Mutations in a minibinder against a bacterial core-binding domain protein

A leucine at the start of a target helix stands out in this site, because side chains from two binder helices converge on it. The target is a bacterial core-binding (CB) domain-containing protein, and the binder is a three-helix design of 69 residues. All structures and outcomes described here come from a computational model, and none has been confirmed by experiment.

Target sequence: MLLSDAAKSYEADKKIEGFSAQTLNAYRIQAKLLIDYFGNININKITTLQLKNYLAESSNSLKLSSLSHRIRFLRSLFGWLHEEDIIELNPASKTKKPRVGNGFRNSLLKEKSNI

Starting binder: SQEEKDKKRVLELGKEILDNLGEPEKSAKAWQELEAIARRAEAAQGPNAPEDDTKEAEEELERKSGKSQ

Predicted starting complex, target first:
Amino acid sequence: MLLSDAAKSYEADKKIEGFSAQTLNAYRIQAKLLIDYFGNININKITTLQLKNYLAESSNSLKLSSLSHRIRFLRSLFGWLHEEDIIELNPASKTKKPRVGNGFRNSLLKEKSNI
Amino acid sequence: SQEEKDKKRVLELGKEILDNLGEPEKSAKAWQELEAIARRAEAAQGPNAPEDDTKEAEEELERKSGKSQ
């Protein structure tokens, strides 16, 4: 799955979860910036270490608020990709078991209103 | 240079968050601290610098999708 396909699937999923249009637009911008950095490569080629390097390199030219927003996006996107078993992150987090009940209750309700 | 310290801390917190994507509760405190730092920095100083690469990407997206979606 290419990075662009992953970003499209992610946006569709979060729209169904009920993310606001403003949040989705901001995430779309962040997805474009991510593709600019890595190229439109297969997402399973992206490691946790590479994501950390992306943040570190970005931080030099970004305002604190922009850096924080980028971290929020990466957490949301790659957490979702990892949870869906679309990507393999570093072995440090390979035993994944997200607490489905943690904030997912609201997202679960929004899933029923898809499309 | 409080802003430089805050950026370094936020970067460290972000790395911790990325290391714990499969176990988000382990990074919940890191996430809360990151949000607190970002909110404090916005209140303390208005970032006058443009939204660097974010602004450019936003303008490109608007151009491709037209003005009204």
């Amino acid at each position: 799955m290419l990075l662009s396909d992953a970003a499209k699937s992610y946006e569709a999923d979060k729209k169904i979860e009920g993310f606001s249009a403003q949040t989705l637009n901001a995430y779309r911008i962040q997805a474009k910036l991510l593709i600019d950095y890595f190229g439109n490569i297969n997402i399973n080629k992206i490691t946790t270490l590479q994501l950390k390097n992306y943040l570190a390199e970005s931080s030099n030219s970004l305002k604190l608020s922009s850096l924080s927003h980028r971290i929020r996006f990466l957490r949301s996107l790659f957490g979702w990709l990892h949870e869906e078993d679309i990507i393999e992150l570093n072995p440090a987090s390979k035993t994944k078991k997200p607490r489905v009940g943690n904030g997912f209750r609201n997202s679960l309700l929004k899933e029923k209103s898809n499309i | 240079s409080q802003e430089e310290k805050d950026k370094k801390r936020v970067l460290e917190l972000g790395k911790e968050i990325l290391d714990n994507l499969g176990e988000p509760e382990k990074s919940a405190k890191a996430w809360q601290e990151l949000e607190a730092i970002a909110r404090r920095a916005e209140a303390a100083q208005g970032p006058n610098a443009p939204e660097d690469d974010t602004k450019e990407a936003e303008e490109e997206l608007e151009r491709k999708s037209g003005k009204s979606q």

That leucine is target L64. Binder helix 1 runs from it toward target K52, helix 2 lies along target S68, I71 and R72, and helix 3 meets target I29 and L33. Each mutant is made from and compared with the reference, the best binder so far, which is initially the starting design.

The first mutant combines D19Q in helix 1 with E60W in helix 3, replacing acids that form salt bridges to target K52 and K32, respectively. By the model, it is about as likely to bind as the reference, which stays. In a shifted pose, Q19 hydrogen-bonds to target K52 and W60 rests on target L33 and D36, perhaps offsetting the lost charge pairs.

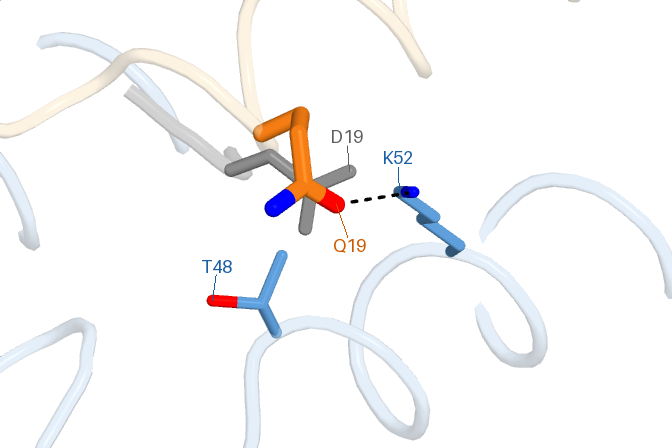
D19Q is shown near target T48 and K52, with the old side chain gray, the new one orange and target residues blue. Each close-up shows one of several predicted models, with close polar atoms joined by dashes; the text follows the consensus of the predictions, so the two can differ.

L21D replaces a loop leucine lying against target R75, F78 and L89, while A57S alters a helix 3 contact with target L33. The model finds this mutant less likely to bind. The binder shifts, D21 pairs with target R75 and hydrogen-bonds to target N90, and S57 has no stable partner. The new polar bonds probably do not repay the nonpolar packing given up at the two sites.

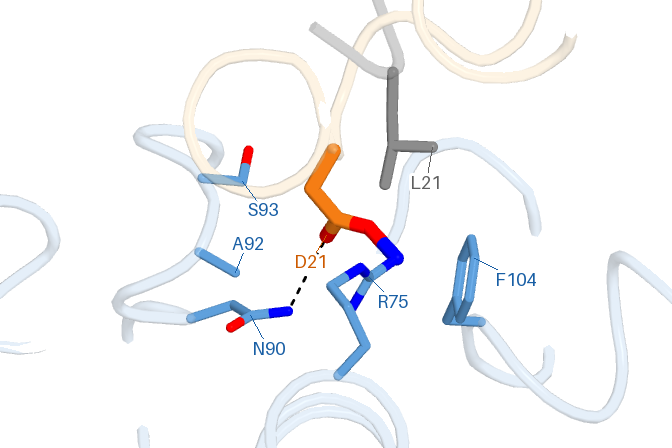
L21D is shown with target R75, N90 and A92, the old binder superimposed on the new pose.

G22V enlarges a loop glycine that grazes target H82, and E51D shortens a helix 3 acid with no persistent contact. The predicted likelihood of binding hardly moves, and neither is kept. V22 settles against target H82 and L89, but this added packing appears to count for little.

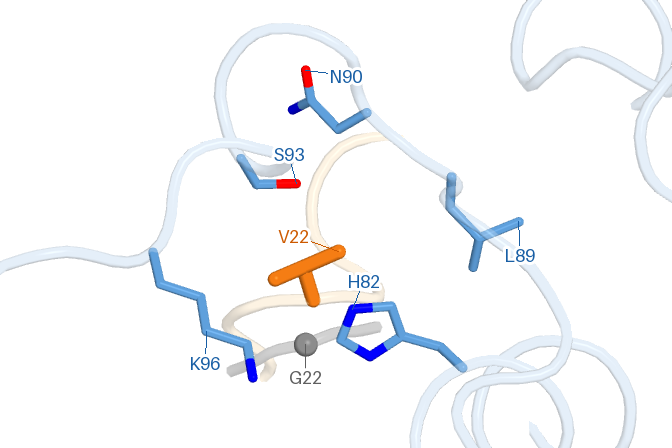
G22V is shown beside target H82 and L89.

In E3I with E60Q, the first glutamate, in helix 1, only brushes target L64, and the second pairs with target K32. Binding is about equally likely by the model, so the reference stands. I3 makes no lasting contact and Q60 scarcely reaches target K32, again suggesting that this salt bridge is dispensable.

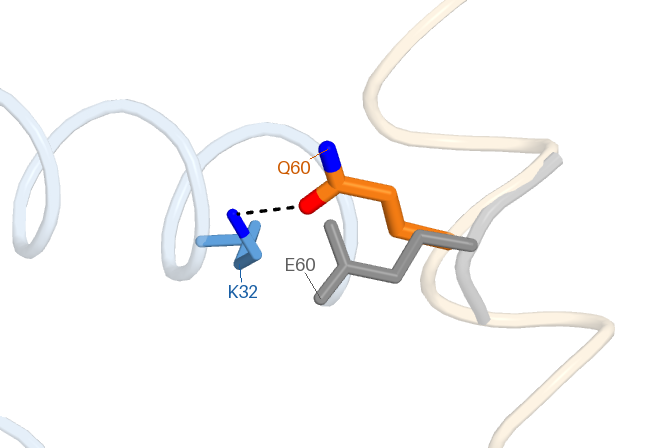
E60Q is shown with target K32.

K7T changes a helix 1 lysine that hydrogen-bonds to the backbone of target S59 and L62 and leans on target L64. It comes with E35F in helix 2, where the glutamate pairs with target R72. This mutant is far less likely to bind, by the model. It cannot be placed with confidence, so its contacts are unknown; removing polar anchors from both helices is a plausible cause.

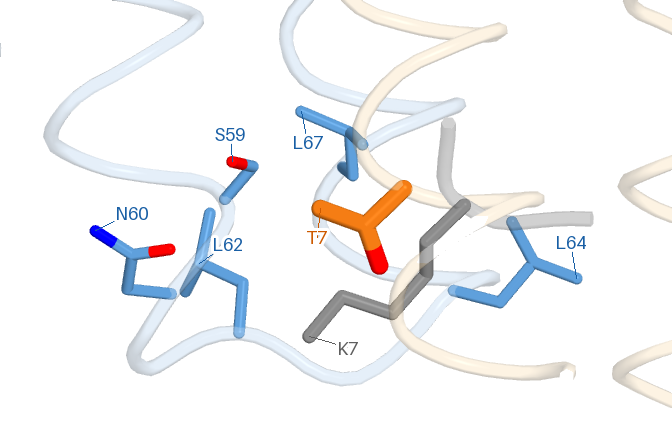
K7T is shown near target S59, L62 and L64, the mutant superimposed on the reference pose.

K15F replaces a helix 1 lysine lying against target K52, and D53A replaces a helix 3 aspartate that touches target L33 and pairs with target R70. The model rates the mutant more likely to bind, and it becomes the reference. F15 keeps the contact with target K52, A53 meets target H69, and binder K64 now reaches target D36. Relief of lysine-lysine repulsion may help, as may a resettling of helix 3, but the two effects cannot be separated.

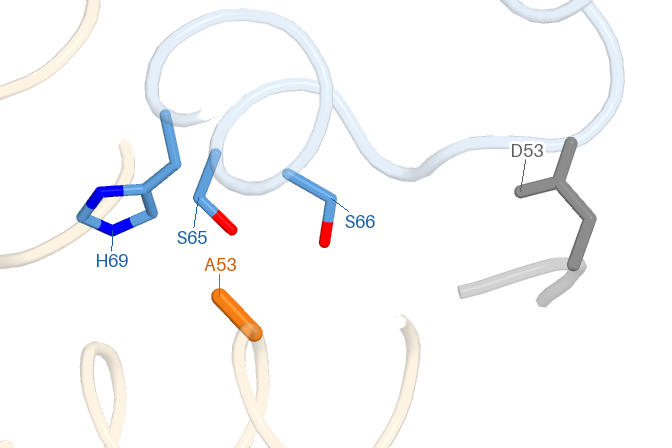
D53A is shown with target S65, S66 and H69, the old binder superimposed on the new pose.

Next come Q45E in helix 2 and E56R in helix 3. Binder Q45 hydrogen-bonds to target S65, while binder E56 touches target L62 and bonds to target S66 and the backbone of target K63. By the model, the mutant is far more likely to bind, and both mutations pass into the reference. E45 keeps the bond to target S65, and R56 bonds to both serines while lying against target K63. Engaging both serines may outweigh the nearby like charge and a lost contact between binder L18 and target L55, although E45 could also contribute.

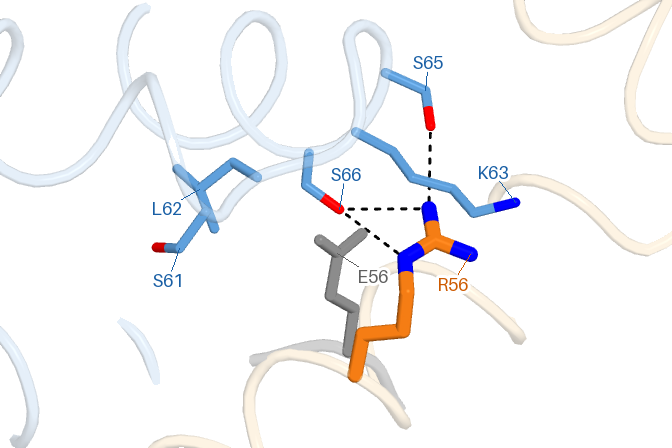
E56R is shown among target K63, S65 and S66.

V10I enlarges a helix 1 valine seated on target L64 and L67, and E51D returns at a position now skimming target Q22. Predicted binding becomes less likely. I10 touches the same leucines and D51 hydrogen-bonds to target S66, but binder I37 loses target L64 and binder R56 leaves target K63. Crowding by isoleucine is possible, though D51 now makes a contact it lacked earlier and may share the cost.

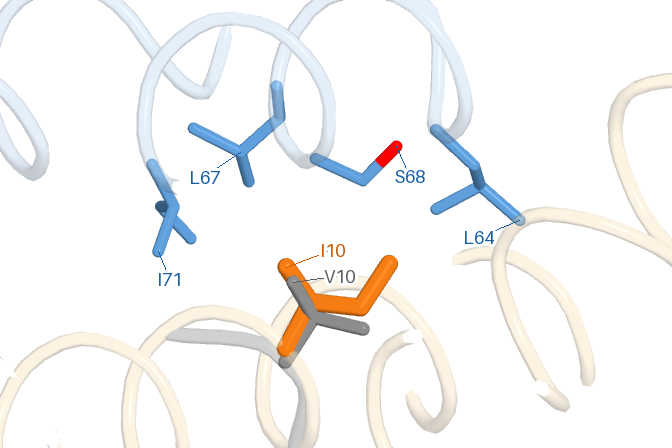
V10I is shown against target L64 and L67.

L18Q alters a helix 1 leucine resting on target L51 and K52, and T54G removes a helix 3 side chain touching target A26. The model makes this mutant much less likely to bind. The pose changes, bringing Q18 to target L55 and L74 and bonding the G54 backbone to target H69. An amide among leucines is probably unfavorable, and glycine may also loosen its helix.

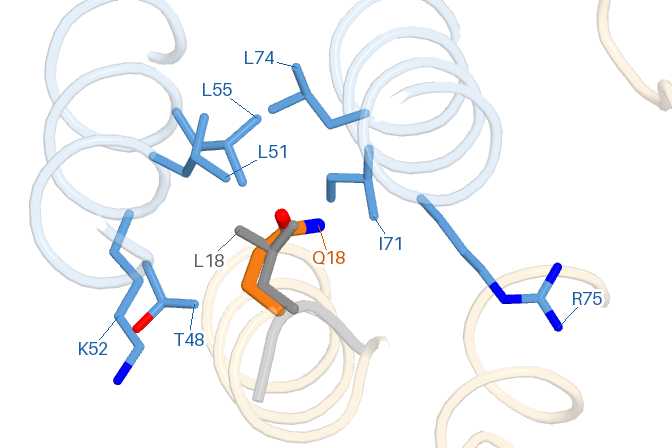
L18Q is shown among target L51, K52, L55 and L74.

L18V revisits that leucine, together with D6K, which reverses a helix 1 charge next to target L64. The modelled chance of binding is essentially unchanged, and the reference is retained. K6 still touches target L64, while V18 keeps target L51 and K52 and adds target T48. A smaller nonpolar residue seems sufficient at position 18.

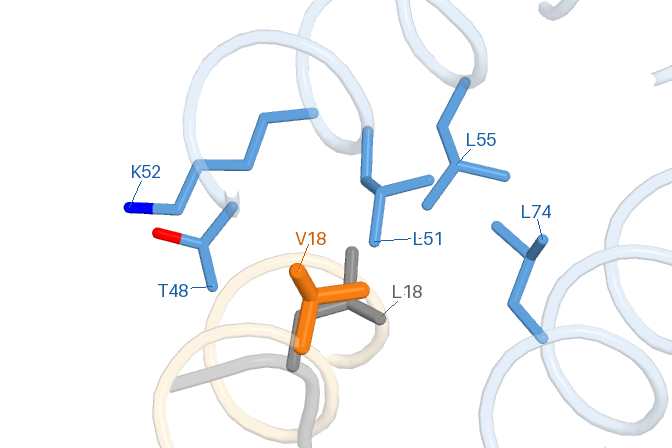
L18V is shown with target T48, L51 and K52.

E60K and K64R both fall in helix 3. In the current reference, binder E60 rests on target L33 and forms a salt bridge with target R70, and binder K64 touches target D36. Binding is far less likely, according to the model. Neither new residue holds a contact, and binder R56 loses its bonds to target S65 and S66. Repulsion between K60 and target R70 could be displacing the helix.

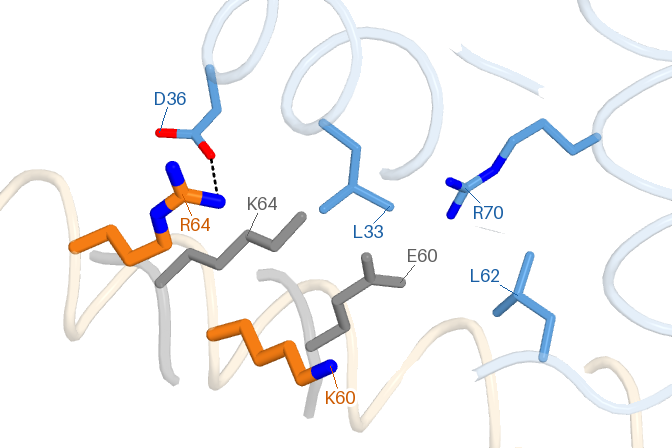
E60K and K64R are shown with target L33, D36 and R70.

L21Y changes the loop leucine on target R75 and L89, and W31D replaces a helix 2 tryptophan lying across target R72 and R75. The result is much less likely to bind, by the model. Y21 moves to target F78, G79 and H82, and D31 pairs with target R75, while binder E35 loses its salt bridge to target R72. A small acid probably cannot replace a broad ring against the arginines, though the tyrosine may also be costly.

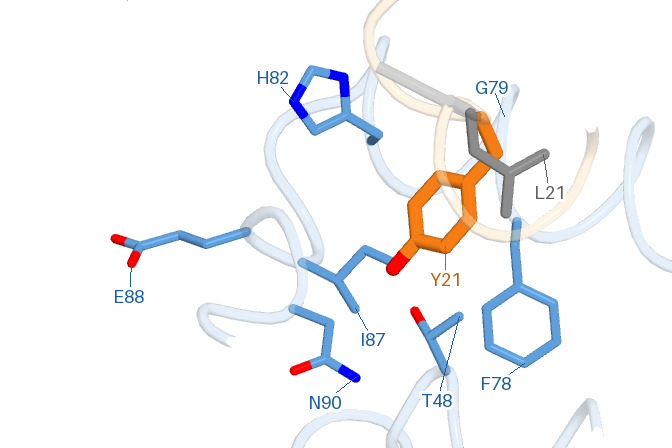
L21Y is shown near target F78, G79 and H82.

L34F enlarges a helix 2 leucine on target S68 and I71, and R56E restores glutamate where arginine bonds to target S65 and S66. The model judges the pair less likely to bind. F34 keeps the leucine's partners, whereas E56 bonds only to target S66. This fits a benefit from reaching both serines, with the effect of phenylalanine unresolved.

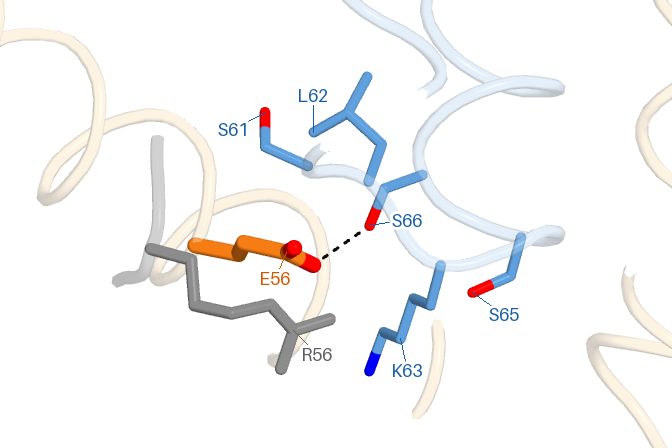
R56E is shown with target K63, S65 and S66.

R56M replaces the same serine-bonding arginine, this time alongside K64R at the contact with target D36. The predicted likelihood of binding falls sharply. M56 still lies against target K63 but bonds to neither serine, and R64 gains a salt bridge to target D36. The missing hydrogen bonds appear to matter more than that bridge or the removal of a like charge.

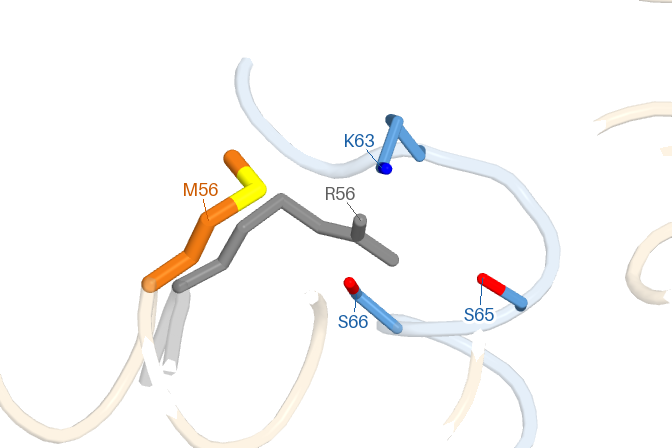
R56M is shown beside target K63, S65 and S66.

K7F replaces the lysine bonded to the backbone of target S59 and L62, and E60L replaces the acid paired with target R70. By the model, this mutant is far less likely to bind. In an altered pose, F7 touches target S59, K63, L64 and L67, L60 has no steady partner, and binder R56 loses target S65. Broader nonpolar contact apparently does not substitute for these polar interactions.

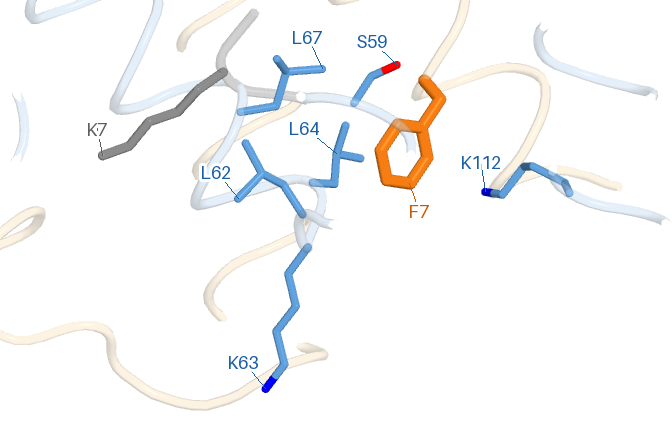
K7F is shown with target S59, L62, K63 and L64, the old binder superimposed on the new pose.

V10N puts an amide at the valine contacting target L64 and L67, while T54S trims the threonine on target A26. Modelled binding is much less likely. The binder moves, N10 trades target L67 for a hydrogen bond to target S68, S54 makes only glancing contacts, and binder R56 loses both serine bonds. The leucine patch probably suits a nonpolar side chain, although the lost threonine methyl may matter too.

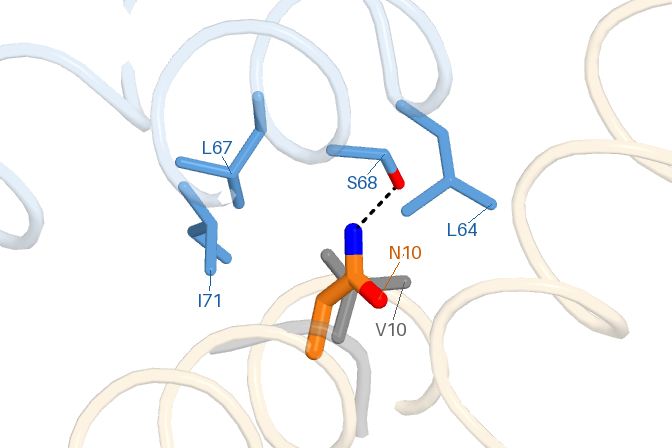
V10N is shown with target L64, L67 and S68.

P24L and E35D lie in helix 2, where the proline has no regular target contact and the glutamate pairs with target R72. The model finds the mutant far less likely to bind. Yet D35 keeps the salt bridge and L24 gains a contact with target R75, so the contacts do not explain the result.

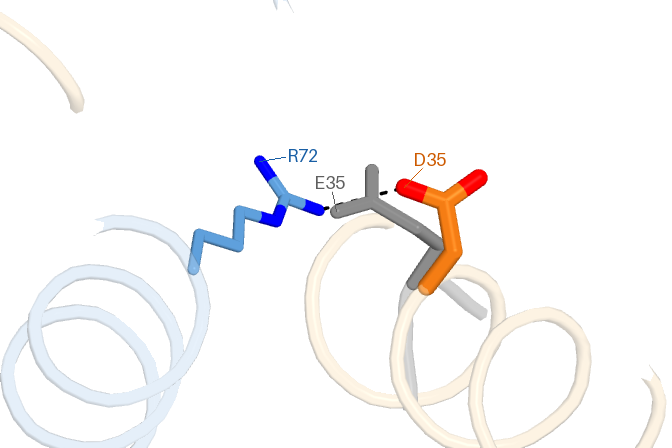
E35D is shown with target R72.

F15Y adds a hydroxyl to the ring against target K52, and E60F replaces the glutamate at target L33 and R70. This combination is much less likely to bind, by the model. Y15 adds a hydrogen bond to the backbone of target K52, but F60 finds no stable contact and binder R56 loses target S65. Losing the acid is the likelier cause, as it accompanies similar disturbances in the E60K and E60L mutants.

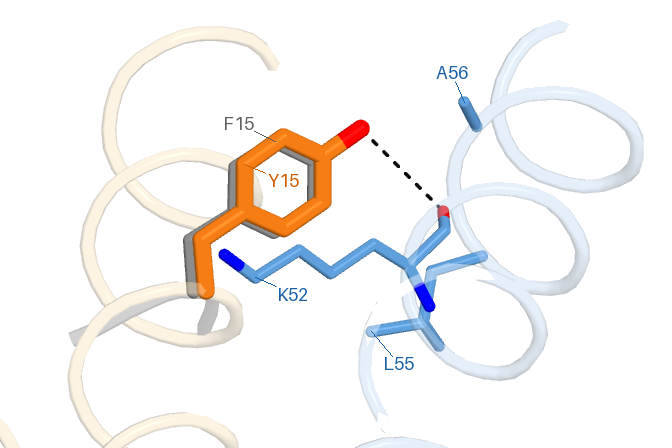
F15Y is shown near target K52, L55 and A56.

The best design overall carries K15F, Q45E, D53A and E56R. Its interface is predicted with confidence, and by the model it is far more likely to bind than the starting binder.

Final binder: SQEEKDKKRVLELGFEILDNLGEPEKSAKAWQELEAIARRAEAAEGPNAPEDATKRAEEELERKSGKSQ

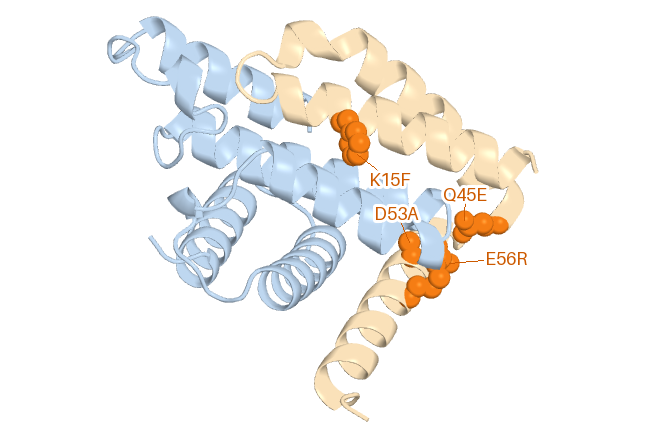
The whole final complex is shown with the target pale blue, the binder pale orange and side chains differing from the start as orange spheres.

The predictions favor a nonpolar center held by well-placed polar bonds. Binder V10, I37 and A41 surround target L64, binder L11 covers target L55, and binder L34 meets target I71. Binder positions 15 and 18 suit phenylalanine and leucine or valine near target K52, while binder L21 and W31 offer nonpolar surface to target R75.

Around this center, the model favors lysine at binder position 7 for the backbone of target S59 and L62, glutamate at 35 for target R72, and arginine at 56 for target S65 and S66, accompanied by E45 and A53. Glutamate at binder position 60 seems replaceable while it faces target K32 but important once it pairs with target R70. Because the mutations come in pairs, these assignments remain inferences. The predictions argue against polar replacements at binder positions 10, 18, 21 and 31, and against exchanging the polar anchors for nonpolar bulk, even where new contacts appear.